The target is a YCII-related domain-containing protein from Pseudomonadota, possibly a single domain of it, and the binder is a nanobody.

Target sequence: MKHYLLEGKHLVPFAELQNLLPEHHAYLQAGYDSGHFLFSGPQAPPDGGILVARAKNREELDALLASEPFVREGKMVFTRVTEFDAAQFQPSLSSWFSGLAE

Starting nanobody: DVQLVESGGGLVQPGGSLRLSCAASGDFSRILASGWYRQAPGKQRELVATITARGITNYADSVKGRFTISRDNAKNTVYLQMNSLRPEDTAVYYCNALIRLYNGNAEDYWGQGTLVTVSS

Predicted structure:
């Protein structure tokens, strides 16, 4: 499994995202349930968001990201995708970094 | 360096049409998304339309059915076709692009603005 830090940017005002929020939250929850996502949240200022994810490779990651409702509807793009090695982290996170859905 | 240059603004009567253009130039690897914003005197800047690299478009409700955003990838140019213009469309129109530089970072760039005046 490879680990990624993802930065996204909204292309539209928040009012244009509101109708998709339930679908967006369901998408994130499915990613947490499958073990692909560790955490996500809005940036400060909230012009976009952060997502920490794992996938087998970049192709799997790109397929996951393309189905995100804001991305699918052309209302957000990912501006940066950083692959990283998790060398240090809190002990409570070790099962996530060591394998899928542990 | 990256620059966006708008053109095509002007004075037009209600019901008329204008086509705005915005050409991107400089050192960059890819345009991720482009858009048009407008700002009338004393008003907040508002989104008019966006288009992604894949061609997915979004429009403000106030312009749906009247305005069309499009792009020419070979020319790094985005267009706004404005039909059935109304006095309330009077504003300075700004081109925006989210552009990936060769260092891998994406940044917003803005044009200088072009004035559109719709008056009887």
């Amino acid at each position: 499994m490879k680990h990624y830090l993802l930065e996204g940017k909204h292309l539209v005002p928040f009012a244009e995202l509101q109708n998709l929020l339930p679908e967006h939250h369901a998408y994130l929850q499915a990613g947490y349930d499958s073990g692909h996502f560790l955490f996500s949240g809005p940036q400060a200022p909230p012009d976009g968001g952060i997502l920490v994810a794992r996938a087998k490779n970049r192709e799997e990651l790109d397929a996951l990201l393309a189905s995100e409702p804001f991305v699918r509807e052309g209302k957000m793009v990912f501006t940066r995708v950083t692959e990283f090695d998790a060398a240090q982290f809190q002990p409570s996170l070790s099962s996530w970094f060591s394998g899928l859905a542990e | 360096d990256v620059q966006l240059v708008e053109s095509g603004g002007g004075l037009v009567q209600p019901g008329g049409s204008l086509r705005l253009s915005c050409a991107a130039s400089g050192d960059f690897s890819r345009i991720l998304a482009s858009g048009w914003y407008r700002q009338a005197p004393g008003k907040q800047r508002e989104l008019v339309a966006t288009i992604t690299a894949r061609g997915i478009t979004n429009y403000a409700d106030s312009v749906k059915g009247r305005f069309t955003i499009s792009r020419d990838n070979a020319k790094n140019t985005v267009y706004l076709q404005m039909n059935s213009l109304r006095p309330e469309d009077t504003a300075v129109y700004y081109c925006n692009a989210l552009i990936r530089l060769y260092n891998g970072n994406a940044e917003d760039y803005w044009g200088q603005g072009t004035l559109v005046t719709v008056s009887s």

Numbering is sequential along each chain and follows no antibody scheme. The structures and effects on binding described here are a model's predictions, presumably reasonable but not measured.

The site on the target spans strands (Lys9 and Val77 to Arg80), loops (Leu11 to Pro13, Gly74 and Lys75) and helical residues (Ala66 and Val71 to Glu73). In the starting binder, CDR2 sits against target Gly74, while Ala33 of CDR1 and framework Leu47 meet the target's Leu11 loop. CDR3 lies over the strands. Each step mutates the parent, meaning the best design so far.

## Step 1: Positions 100 and 105

The way I read the prediction, Arg100Gln/Asn105Asp is a gain for binding. In CDR3, Gln100 keeps the hydrogen bond that arginine makes to the backbone of target Thr79. Asn105 only grazes target Arg80, whereas Asp105 forms a salt bridge with it. That charge pair is the likely benefit, although removing a positive charge near Arg80 may also help. The variant becomes the parent.

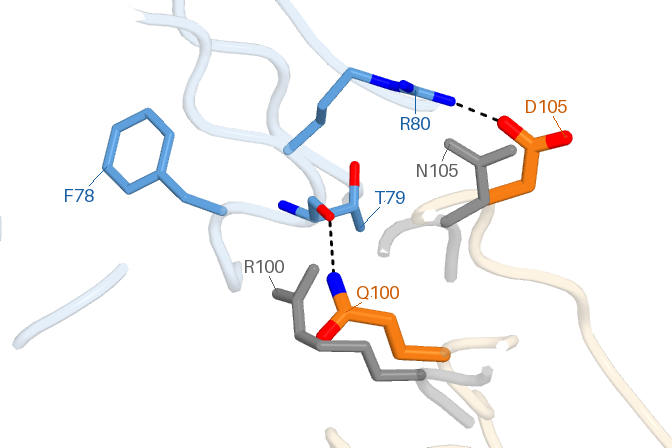
Arg100Gln/Asn105Asp, with old side chains in gray, new ones in orange, and target Phe78, Thr79 and Arg80 in blue. Here and below, any dashes link polar atoms that lie close in one sampled model; the description keeps to bonds found in a majority of the models.

## Step 2: Positions 58, 100 and 108

For the Asn58His/Gln100His/Asp108Leu variant, the predicted strength of binding shrinks sharply. In the parent, CDR2's Asn58 hydrogen-bonds to the backbone of target Glu73 and Gly74, Gln100 bonds to target Thr79, and CDR3's Asp108 forms a salt bridge with target Lys9. The variant cannot be placed reliably, plausibly because these polar anchors are disturbed together.

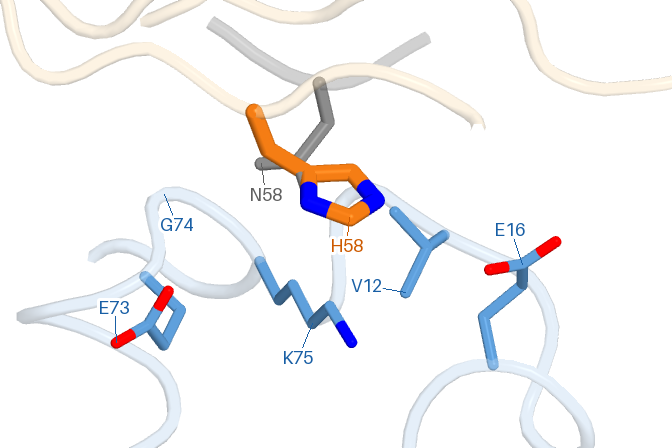
Asn58His near target Glu73, Gly74 and Lys75.

## Step 3: Positions 32 and 104

Here's what Leu32Thr/Gly104Ser does to this binder: it keeps predicted affinity about the same. CDR1 residue 32 shifts its contact from target Thr79 to Val77, and CDR3 residue 104 loses its faint contact with the target. Gln100's bond to target Thr79 gives way to a backbone bond from binder Ala106, and Asn58 gains a hydrogen bond to target Lys75. These exchanges seem to cancel, and the parent stays.

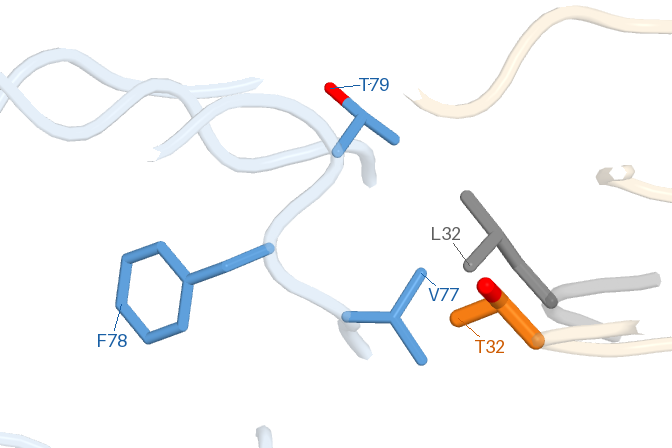
Leu32Thr beside target Val77, Phe78 and Thr79.

## Step 4: Positions 58, 98 and 106

Adding Asn58Ser/Leu98Asn/Ala106Val to the binder is predicted to make binding much weaker. No dependable structure emerges, so the old contacts are the only guide. Serine may be too short for Asn58's bonds to the target backbone. In CDR3, asparagine removes Leu98's nonpolar surface against target Lys9, and valine adds bulk where Ala106 meets target Thr79.

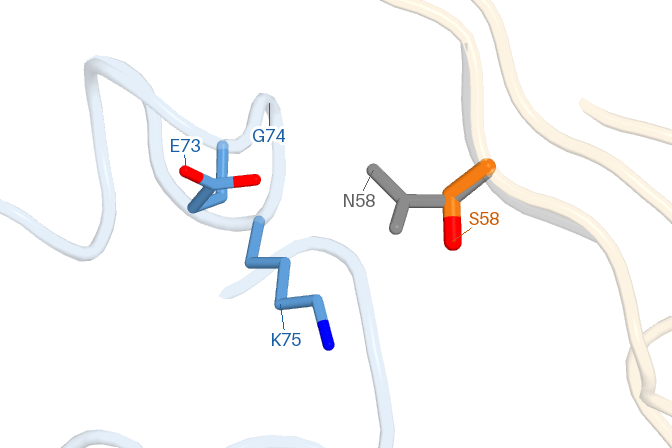
Asn58Ser, overlaid on the parent's pose, with target Glu73, Gly74 and Lys75.

## Step 5: Positions 33 and 52

Following Ala33Asp/Thr52Ile, this binder is predicted to hold the target far less tightly. The parent's Ala33 rests against target Leu11, and its Thr52 against target Gly74. The variant's placement is uncertain, but a charge beside leucine is probably costly, and isoleucine may crowd the target loop.

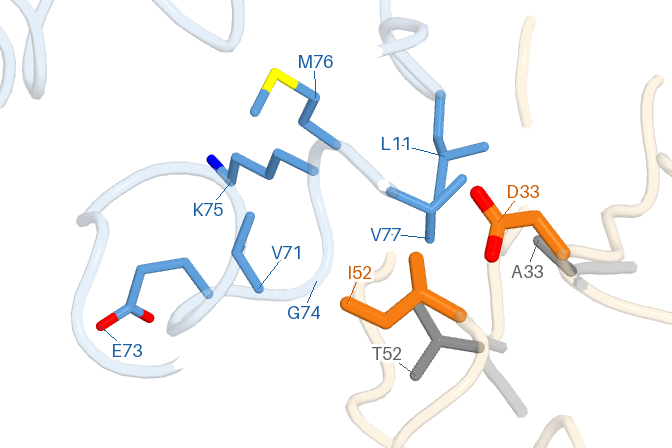
Ala33Asp/Thr52Ile, overlaid on the parent's pose, with target Leu11, Val71, Gly74 and Val77.

## Step 6: Positions 56 and 58

One would expect the Ile56Gln/Asn58Gln variant, compared with the parent, to bind the target much more weakly. In CDR2, Ile56 lies against target Glu73 and Gly74. Gln56 keeps the Gly74 contact and bonds to the backbone of target Val71 and Arg72. Gln58 still bonds to target Glu73 and reaches Val12, but loses the bond to Gly74. The new hydrogen bonds apparently do not make up for the original fit.

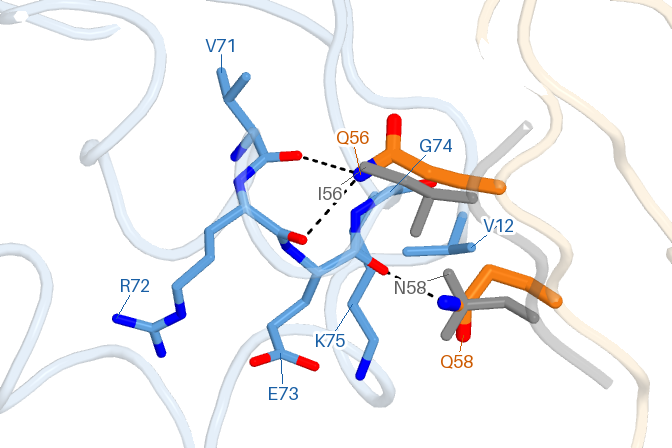
Ile56Gln/Asn58Gln with target Val12 and Val71 through Lys75.

## Step 7: Positions 54 and 104

As I read the model, Arg54Tyr/Gly104Glu is a large loss for binding. Tyr54 in CDR2 gives up arginine's glancing contact with target Ala66, while Glu104, like glycine, only skims target Thr79 and Arg80. Binder Leu47 also loses contact with target Val12. These modest changes do not explain so large a drop.

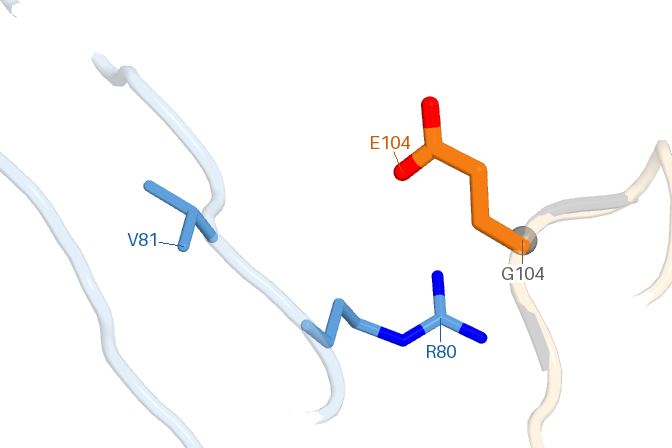
Gly104Glu near target Arg80 and Val81.

## Step 8: Positions 52 and 105

For the Thr52Asn/Asp105Asn variant, the computed strength of binding shrinks. Asn52 merely brushes target Val71 and Gly74, where threonine sits against Gly74, and Asn105 reduces the salt bridge with target Arg80 to a neutral hydrogen bond and packing. Target Thr79 also trades contacts with binder Leu32 and Gln100 for new ones with Leu98 and Ala106. Either mutation could be responsible.

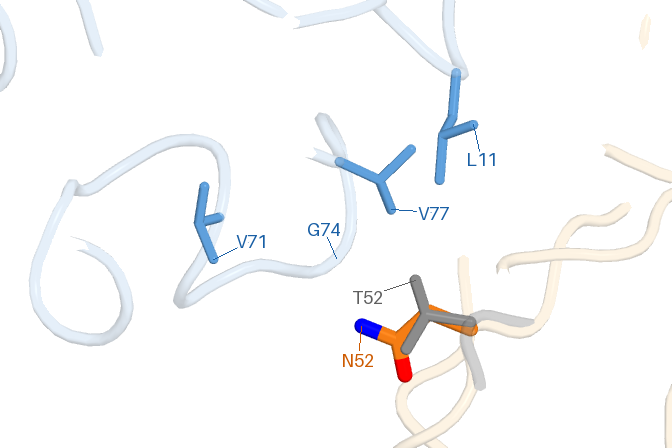
Thr52Asn among target Leu11, Val71, Gly74 and Val77.

## Step 9: Positions 56 and 105

Here's what Ile56Phe/Asp105Glu does to this binder: it lowers modelled affinity. Glu105 preserves the salt bridge with target Arg80, while Phe56 shifts from target Glu73 and Gly74 to Val71 and Arg72. Binder Asn58 loses its bonds to the target backbone, although Thr50 gains one to target Gly74. The bulky ring may be displacing CDR2.

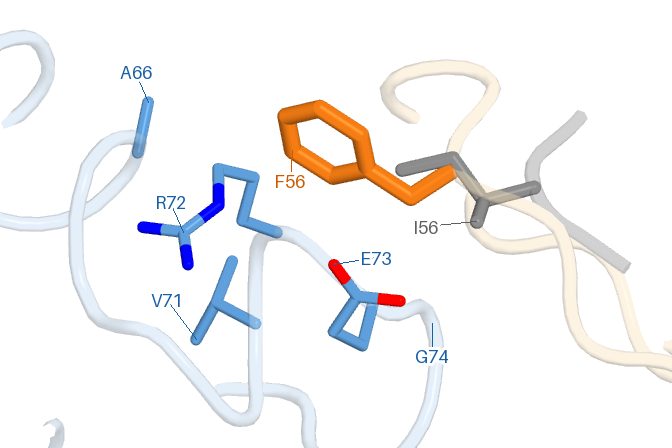
Ile56Phe with target Ala66 and Val71 through Gly74.

## Step 10: Positions 33, 103 and 104

Adding Ala33Val/Asn103Leu/Gly104Thr should, by prediction, make binding far weaker. The model finds no convincing arrangement for the complex. The parent's Asn103 and Gly104 lie at the fringe near target Arg80, so crowding of target Leu11 by Val33 is one suspect. A changed CDR3 shape is another.

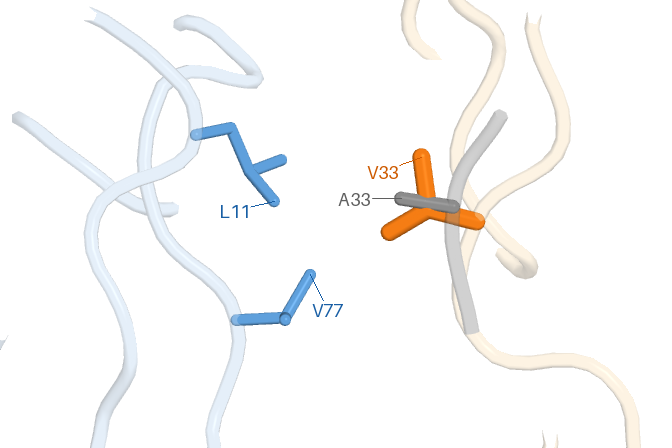
Ala33Val beside target Leu11 and Val77.

## Step 11: Positions 32, 52 and 98

Following Leu32Asp/Thr52Phe/Leu98Trp, this binder is expected to bind much less tightly. The original residues lean on target Thr79, Gly74 and Lys9, respectively, and the new contacts cannot be assigned with confidence. A charge replacing leucine and large rings at existing contacts could each spoil the fit.

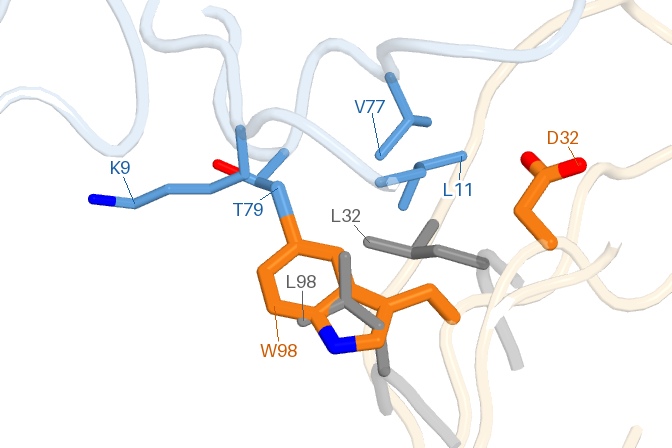
Leu32Asp/Leu98Trp with target Lys9, Leu11, Val77 and Thr79.

## Step 12: Positions 30 and 34

One would expect the Arg30Glu/Ser34Asn variant to bind the target more tightly than the parent. Neither CDR1 position has a lasting target contact before or after, so contacts do not explain the gain. Overall charge or loop shape may contribute. Both mutations are carried forward.

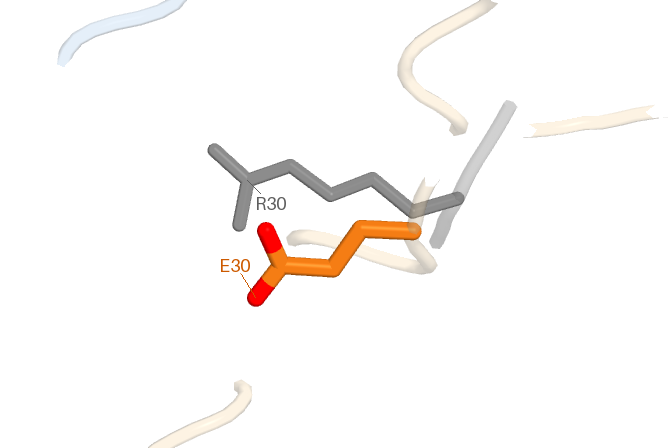
Arg30Glu, with no target residue close enough to draw.

## Step 13: Positions 33, 98 and 104

The way I see it, Ala33Leu/Leu98Thr/Gly104Ala is a large predicted loss for binding. The variant has no trustworthy placement. Leucine may overfill Ala33's space beside target Leu11, and threonine offers target Lys9 less nonpolar surface than Leu98 does. An effect from the peripheral Gly104 cannot be excluded.

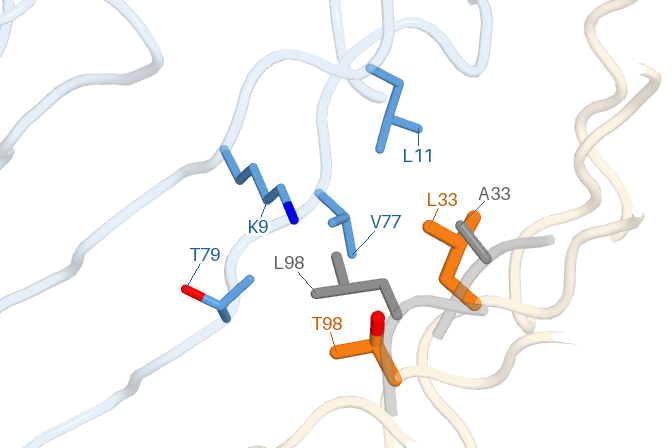
Ala33Leu/Leu98Thr with target Lys9, Leu11, Val77 and Thr79.

## Step 14: Positions 54, 57 and 101

For the Arg54Lys/Thr57Ala/Leu101Phe variant, the predicted strength of binding grows. Lys54 keeps a light contact with target Ala66 and drops one with Val71. Residues 57 in CDR2 and 101 in CDR3 make no consistent target contact in either form. Binder Thr50 now settles against target Leu11, which suggests an indirect improvement in fit that cannot be assigned to one mutation. This variant becomes the parent.

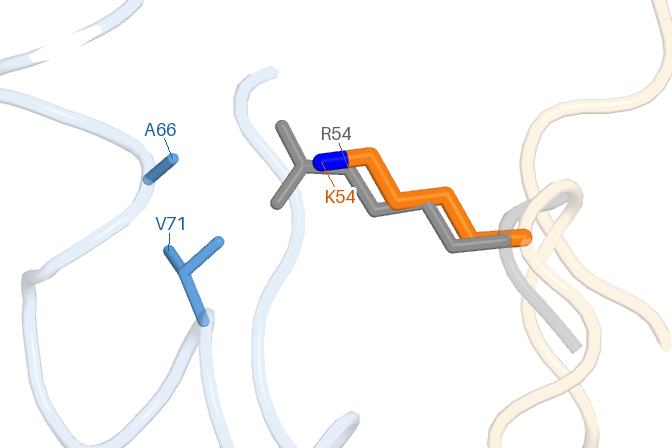
Arg54Lys near target Ala66 and Val71.

## Step 15: Positions 50 and 105

Here's what Thr50Gly/Asp105Asn does to this binder: it greatly lowers predicted affinity. Glycine removes CDR2's Thr50 contact with target Leu11, and Asn105 again replaces the salt bridge to target Arg80 with a hydrogen bond. A new contact between binder Thr52 and target Val77 apparently fails to compensate.

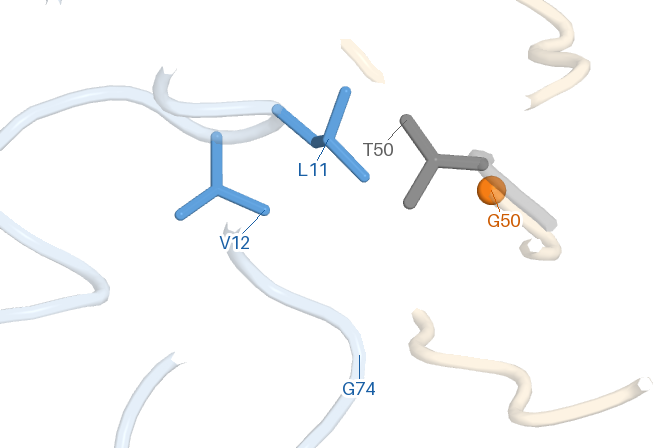
Thr50Gly with target Leu11, Val12 and Gly74.

## Step 16: Positions 56 and 103

Adding Ile56Leu/Asn103Asp should leave predicted binding about the same. Leu56 covers target Gly74 as isoleucine does. Asp103, like asparagine, only grazes target Arg80 and forms no salt bridge, which may be why its charge brings no evident benefit. The parent is retained.

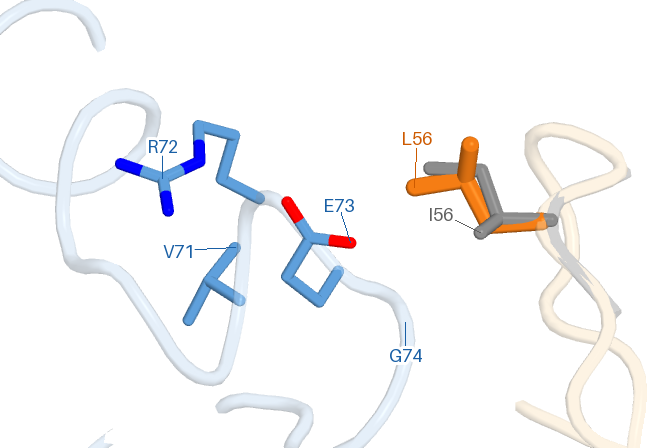
Ile56Leu beside target Val71 through Gly74.

## What the target wants

The best design comes from step 14 and carries Arg30Glu/Ser34Asn/Arg54Lys/Thr57Ala/Arg100Gln/Leu101Phe/Asn105Asp. It is predicted to bind far better than the start, with a confidently modelled interface.

Final nanobody: DVQLVESGGGLVQPGGSLRLSCAASGDFSEILANGWYRQAPGKQRELVATITAKGIANYADSVKGRFTISRDNAKNTVYLQMNSLRPEDTAVYYCNALIQFYNGDAEDYWGQGTLVTVSS

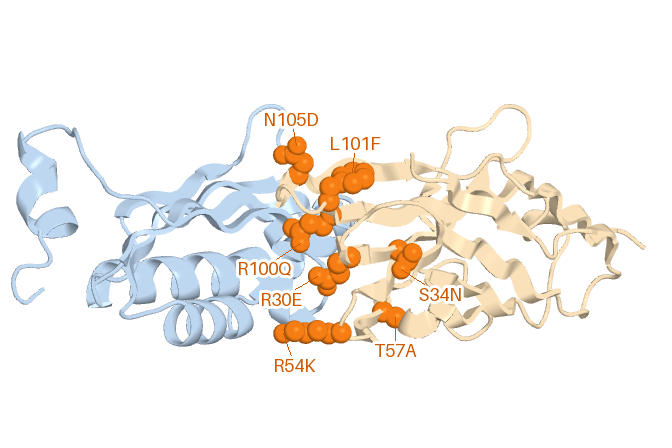
The final complex, with the target in pale blue, the binder in pale orange and side chains that differ from the start as orange spheres.

Because every step combines mutations, preferences at single positions are inferences. Along the target's strands, the predictions favor acidic side chains that reach a basic partner: binder Asp105 for target Arg80, and Asp108 for target Lys9. Binder Leu98 supplies nonpolar contact with that same lysine, while Leu32, Gln100 and Ala106 meet target Thr79 in a more adaptable arrangement.

At the target's loops, the predictions favor a close fit. Binder Ala33 and Thr50 suit target Leu11, and Leu47 covers target Val12. Target Gly74 is best met by a compact Thr52, an aliphatic residue at 56, and Asn58 bonding to the backbone there and at Glu73. Positions without direct contacts are also worth exploring, as steps 12 and 14 suggest.

The predictions disfavor variants that put bulk or charge at binder position 33, enlarge Thr52, replace Asn58 or Leu98, strip the side chain from Thr50, or neutralize Asp105 or Asp108.